Client: The target is the ArnR1-like winged helix-turn-helix domain-containing protein from Planctomyces sp. SH-PL14.

Target sequence: MATAERMNYDDFDLICCAADASKPLSAAELSASLRGVNLEPRGLIALQRLIRQGYIESVAEDQYRITGEGRKALA

Starting nanobody: QVQLQESGGGLVQAGGSLRLSCAGSGRTFSDDAMAWFRQAPGKEREFVSSISPSGDSSVYRDSVKGRFTIARDNAANAVYLQMNSLKPEDTAVYYCAAFSPSDQQLYWGQGTQVTVSS

Here is the predicted structure of the unmutated complex.
């Protein structure tokens, strides 16, 4: 488990969008929420980092939602 | 002492416009992502918009896209939210926030009330 990882700007935007969602989102939906054109690689990297930190969780194949710890990080 | 102070809230009729300002002090926020959140009574605080440190990129929640515009002025250490075509469901306390990757810290303002009447 990676305990030294830090949130960056992409992570912040992605967790904000995940917190705004009323239902789980796919990796494609989450990565499309990030800034600029062609963000899919950056979005996938940010998603994996947030999962490793415990801020986002997989609830089914290609379905992700913010965790309680993720909401605390935005508090 | 680090502070974010919102202003520009008020009462407006549906279809109207307001411009919120957020003034930063106690540190320079030009290296931070800036964001707006809002909280209606009895609801959890929700994301509205964010903007990159340079101002080149921004993100919006779906329900405000095309109506709200986030902008920043790093020389003034400030961020703004232009809110057009306001709806009663936009009624909330609006909070300015700054995320610092170097500090790994989220800074919050005290909020400004926006009330949209029909």

Consultant: All structures and effects described here are computed predictions rather than measurements.

Client: Numbering sequentially along each chain, what happens when the binder's Gln104 goes to Trp?

Consultant: That is predicted to diminish binding. In CDR3, Gln104 rests against the target's Arg6 and Met7 and hydrogen-bonds to the Met7 backbone. The mutant has no reliable placement, perhaps because a bulky ring cannot reproduce the amide's bond.

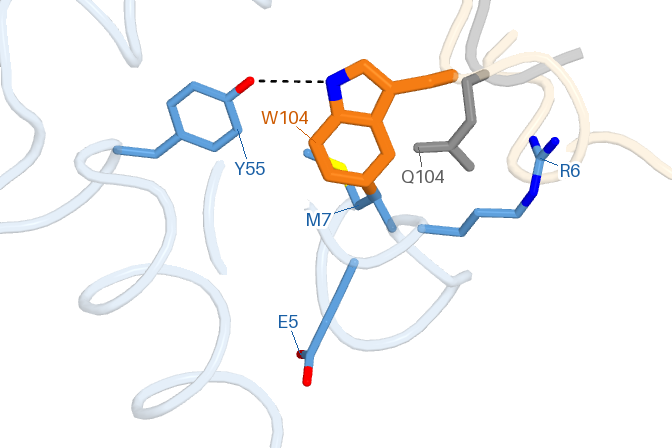
Gln104 to Trp beside Glu5, Arg6, Met7 and Tyr55, with the old side chain gray, the new one orange and target residues blue. Dashes in these pictures mark polar contacts in a single prediction; the text goes by what most predictions agree on, which may be fewer bonds.

Client: What about Asp31 to Asn in CDR1?

Consultant: It is predicted to be harmless. Both residues make a backbone hydrogen bond to the target's Tyr9, so the charge seems dispensable.

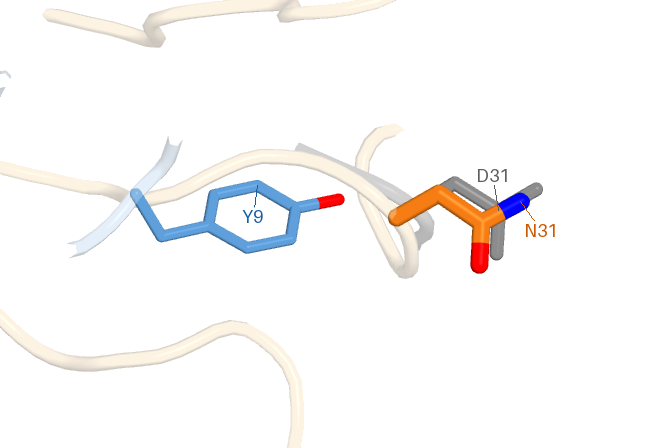
Asp31 to Asn near the target's Tyr9.

Client: And Ile51 to Arg in CDR2?

Consultant: This mutant is expected to be a stronger binder and becomes the running best. Ile51 only grazes the target's Arg35, and the arginine has no consistent partner on the target, so the contacts leave the gain unexplained.

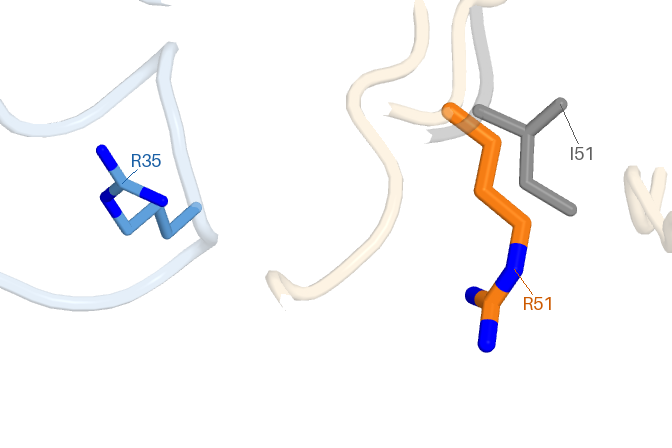
Ile51 to Arg near the target's Arg35.

Client: With Arg51 in place, how do Asp31 to Phe, Ser57 to Tyr and Ser102 to Phe fare together?

Consultant: They are predicted to diminish binding sharply. Beforehand, Asp31 and Ser102 make backbone hydrogen bonds to the target's Tyr9 and Arg6, while Ser57 brushes its Arg35. Afterward, no dependable arrangement emerges. Three new rings may crowd the interface, but none can be blamed individually.

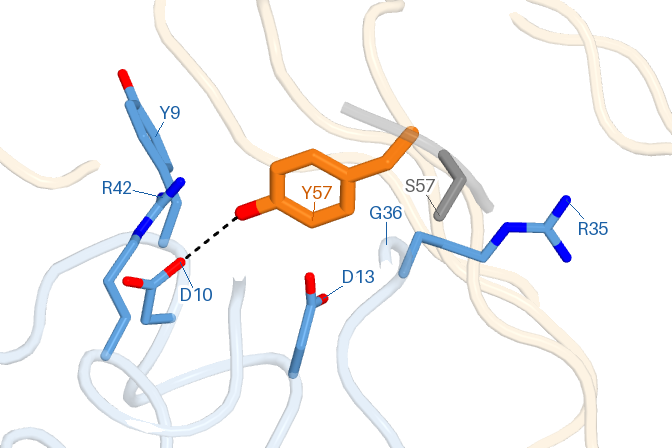
Ser57 to Tyr with the target's Tyr9, Asp10, Asp13, Arg35, Gly36 and Arg42.

Client: What does Leu106 to Thr do in CDR3?

Consultant: The mutation is predicted to be harmful. Leu106 nestles against the target's hydrophobic Phe12 and Leu74. With threonine the docking becomes uncertain, probably because a shorter, more polar side chain covers that patch poorly.

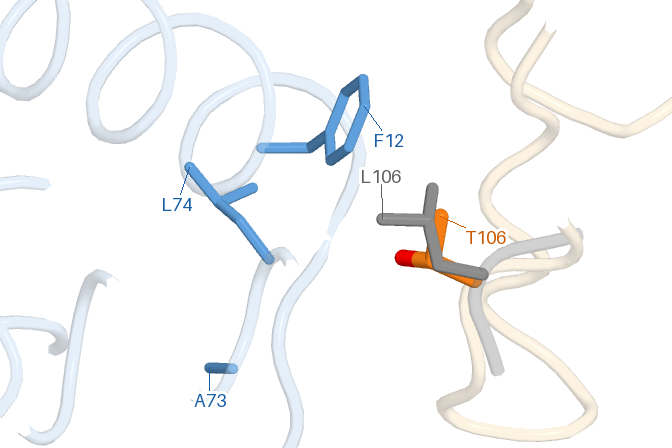
Leu106 to Thr beside the target's Phe12, Ala73 and Leu74.

Client: How about Asp56 to Leu in CDR2?

Consultant: We would expect a much weaker binder. Asp56 makes only glancing contact with the target's Arg35, yet the mutant finds no convincing position. Losing a negative charge near arginine might matter, though so faint a contact hardly explains so large an effect.

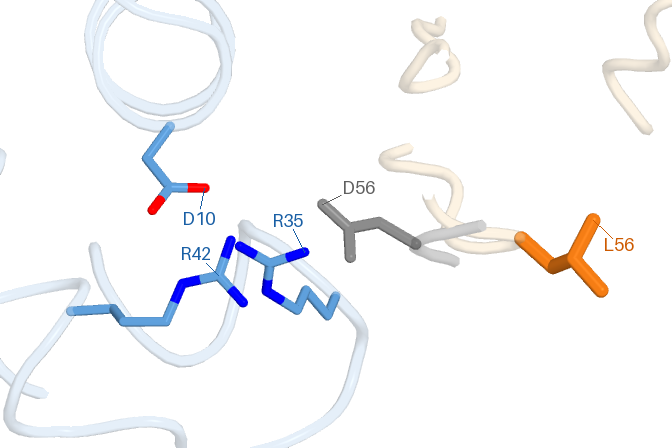
Asp56 to Leu, overlaid on the earlier pose, with the target's Asp10, Arg35 and Arg42.

Client: And Val59 to Gln, also in CDR2?

Consultant: It is predicted to be very harmful. Val59 lies against the target's Asp13 and Ser33, whereas the mutant cannot be placed with confidence. Despite those polar neighbors, the site may suit a compact, nonpolar side chain.

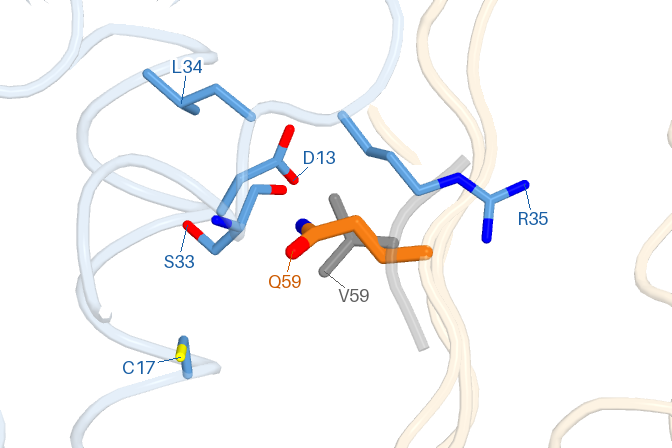
Val59 to Gln among the target's Asp13, Cys17, Ser33, Leu34 and Arg35.

Client: What comes of Ser52 to Gly?

Consultant: Predicted binding is about unchanged, so Ser52 stays. Neither residue at this CDR2 position touches the target consistently. Elsewhere, the binder's Trp108 gains packing and a hydrogen bond with the target's Ala75, without evident benefit.

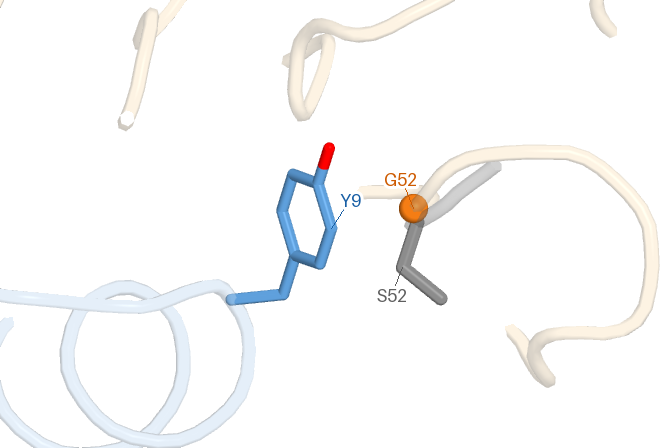
Ser52 to Gly, shown with the target's Tyr9.

Client: Suppose Pro53 to Ser, Phe99 to Thr and Leu106 to Lys are combined?

Consultant: That mutant is expected to be a far weaker binder. Pro53 ordinarily meets the target's Tyr9, Phe99 its Met7 and Phe12, and Leu106 its Phe12 and Leu74. No trustworthy complex remains. Making all three polar plausibly strips away hydrophobic packing, though their separate shares are unknown.

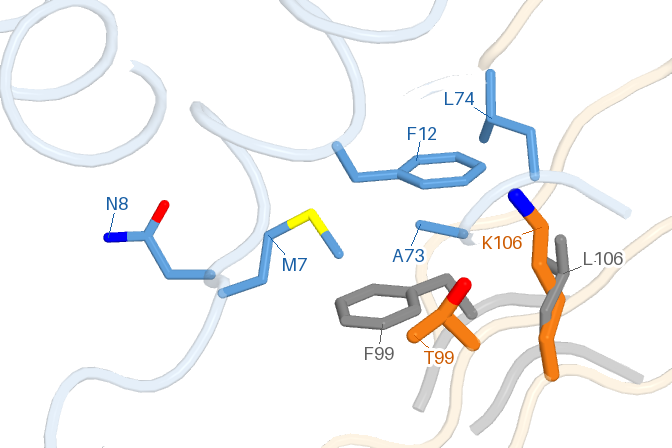
Phe99 to Thr and Leu106 to Lys, overlaid on the earlier pose, with the target's Met7, Asn8, Phe12, Ala73 and Leu74.

Client: What about Val59 to Ala?

Consultant: This is predicted to diminish binding greatly. Valine's fit against the target's Asp13 and Ser33 gives way to an unresolved placement. Since both smaller alanine and longer glutamine fare badly, valine's size and branched shape probably matter.

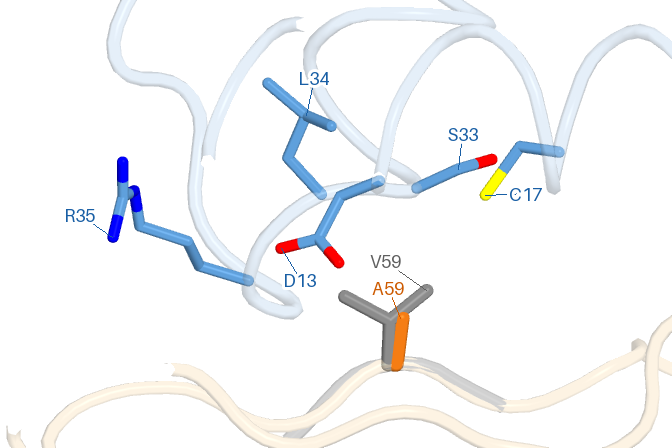
Val59 to Ala, overlaid on the earlier pose, with the target's Asp13, Cys17, Ser33, Leu34 and Arg35.

Client: And Phe99 to Trp in CDR3?

Consultant: It is predicted to boost binding, and joins Arg51 in the running best. Tryptophan keeps phenylalanine's partners, the target's Met7 and Phe12, and its larger ring may cover them more fully. The gain comes even though the binder's Val59 loses touch with the target's Ser33.

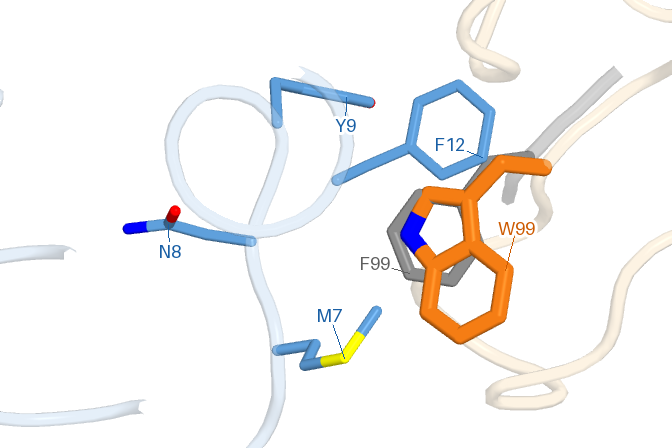
Phe99 to Trp beside the target's Met7, Asn8, Tyr9 and Phe12.

Client: How does Ala33 to Gln do in CDR1?

Consultant: The prediction is neutral, and the running best stands. Glutamine preserves alanine's packing on the target's Tyr9 and Phe12 and adds a hydrogen bond to its Asp13. The binder's Phe37 also reaches the target's Phe12, and its Ser58 forms a backbone bond with the target's Arg35, while its Phe47 leaves the target's Asp20. Extra contacts need not mean a net gain.

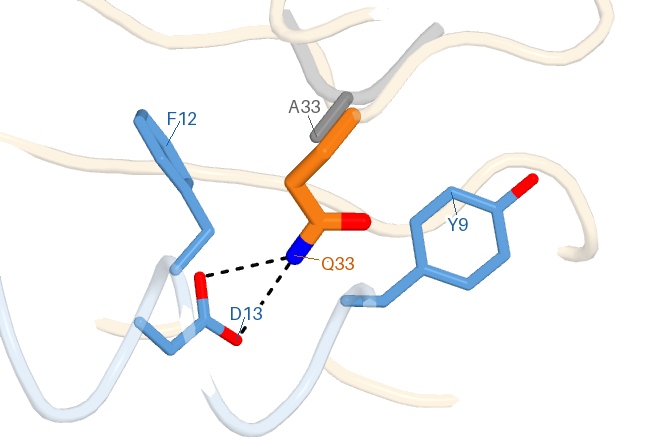
Ala33 to Gln with the target's Tyr9, Phe12 and Asp13.

Client: What if Ala33 to Gln comes with Ser57 to Asp and Ser102 to Asn?

Consultant: The trio is predicted to be helpful, and all three enter the running best. Gln33 again bonds to the target's Asp13, with the same shifts at the binder's Phe37 and Phe47. Asn102 keeps serine's backbone bond to the target's Arg6. Where Ser57 simply leaned on the target's Arg35, Asp57 adds salt bridges to both Arg35 and Arg42. That charge pairing is a plausible contributor, but no mutant isolates it.

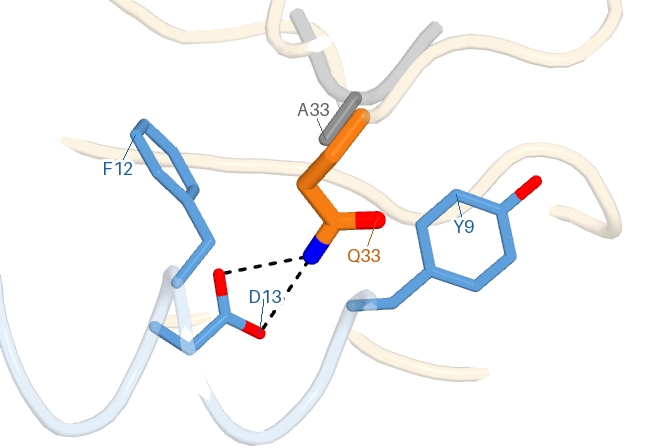
Ala33 to Gln in the triple mutant, beside the target's Tyr9, Phe12 and Asp13.

Client: From there, what about Pro53 to Tyr, Ser58 to Gln and Gln104 to Leu?

Consultant: Together they are predicted to be severely harmful. In the running best, Pro53 sits on the target's Tyr9, Ser58 skims its Leu34, and Gln104 contacts its Arg6 and bonds to its Met7 backbone. The mutant's orientation is too uncertain to tell which change matters most.

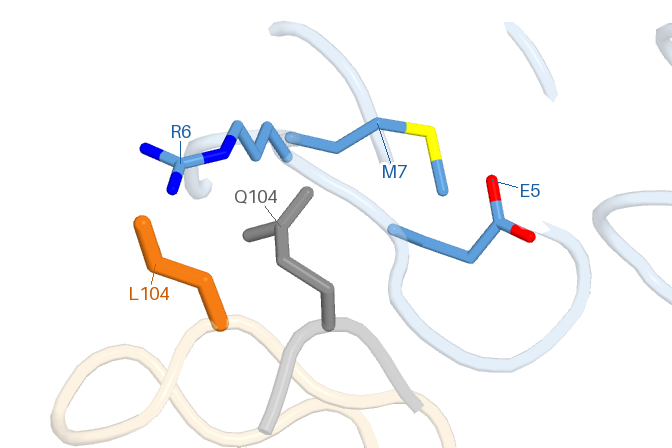
Gln104 to Leu in the triple mutant, with the target's Glu5, Arg6 and Met7.

Client: And Gln104 to Leu alone?

Consultant: A weaker binder is expected, though the drop is smaller than with all three. Leucine cannot make the side-chain hydrogen bond to the target's Met7 and keeps no stable contact. The binder's Asn102 also loses its bond to the target's Arg6. Taken with the tryptophan result, this suggests that glutamine's amide helps anchor CDR3.

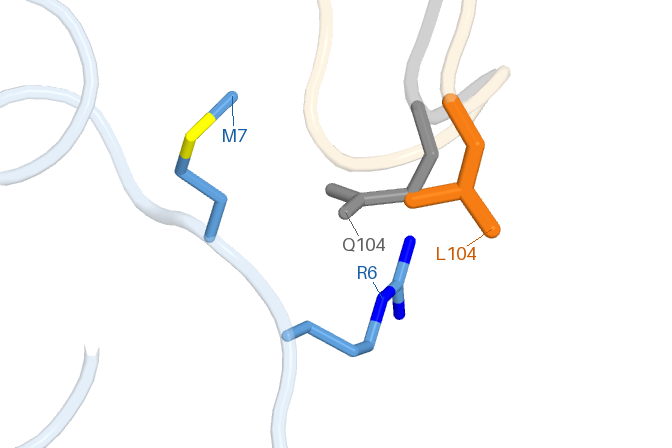
Gln104 to Leu near the target's Arg6 and Met7.

Client: What happens with Asp31 to Gly, Asp56 to Tyr and Leu106 to Ile?

Consultant: The combination is predicted to be harmless but no better, so it is not carried forward. Gly31 retains the backbone bond to the target's Tyr9, and Ile106 covers its Phe12 and Leu74 much as leucine does. Neither Asp56 nor Tyr56 engages the target steadily. Aspartate is therefore not essential there in this background, and the earlier result with Leu56 remains unexplained.

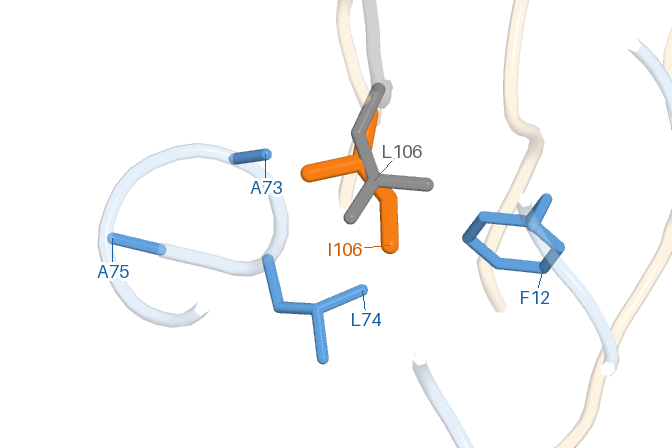
Leu106 to Ile beside the target's Phe12, Ala73, Leu74 and Ala75.

Client: Which design is best overall?

Consultant: The one carrying Ala33 to Gln, Ile51 to Arg, Ser57 to Asp, Phe99 to Trp and Ser102 to Asn. It is expected to be a much stronger binder than the starting nanobody, although confidence in its modelled interface is only moderate.

Final sequence: QVQLQESGGGLVQAGGSLRLSCAGSGRTFSDDQMAWFRQAPGKEREFVSSRSPSGDDSVYRDSVKGRFTIARDNAANAVYLQMNSLKPEDTAVYYCAAWSPNDQQLYWGQGTQVTVSS

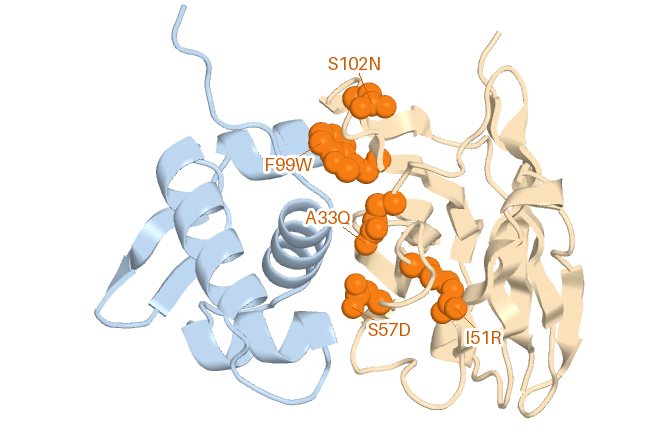
The whole final complex, with the target pale blue, the binder pale orange and side chains that differ from the start as orange spheres.

Client: So what does this target want from a binder?

Consultant: The predictions favor hydrophobic cover over the target's Met7, Phe12 and Leu74, using a large aromatic at binder position 99 and leucine, or perhaps isoleucine, at 106. They also favor Val59 against the target's Asp13, and Gln104 bonding to its Met7 backbone.

Around that core, the best design sets Pro53 against the target's Tyr9, Gln33 by its Asp13 and Asp57 between its Arg35 and Arg42, though none has a demonstrated benefit alone. Binder position 31 bonds through its backbone and accepts asparagine, or glycine in combination. Arg51 is favored for reasons the contacts do not reveal.

The predictions argue against polar residues at binder position 106, hydrophobic replacements for Gln104, shrinking or lengthening Val59, leucine at 56, and adding aromatics at 31, 57 and 102 together.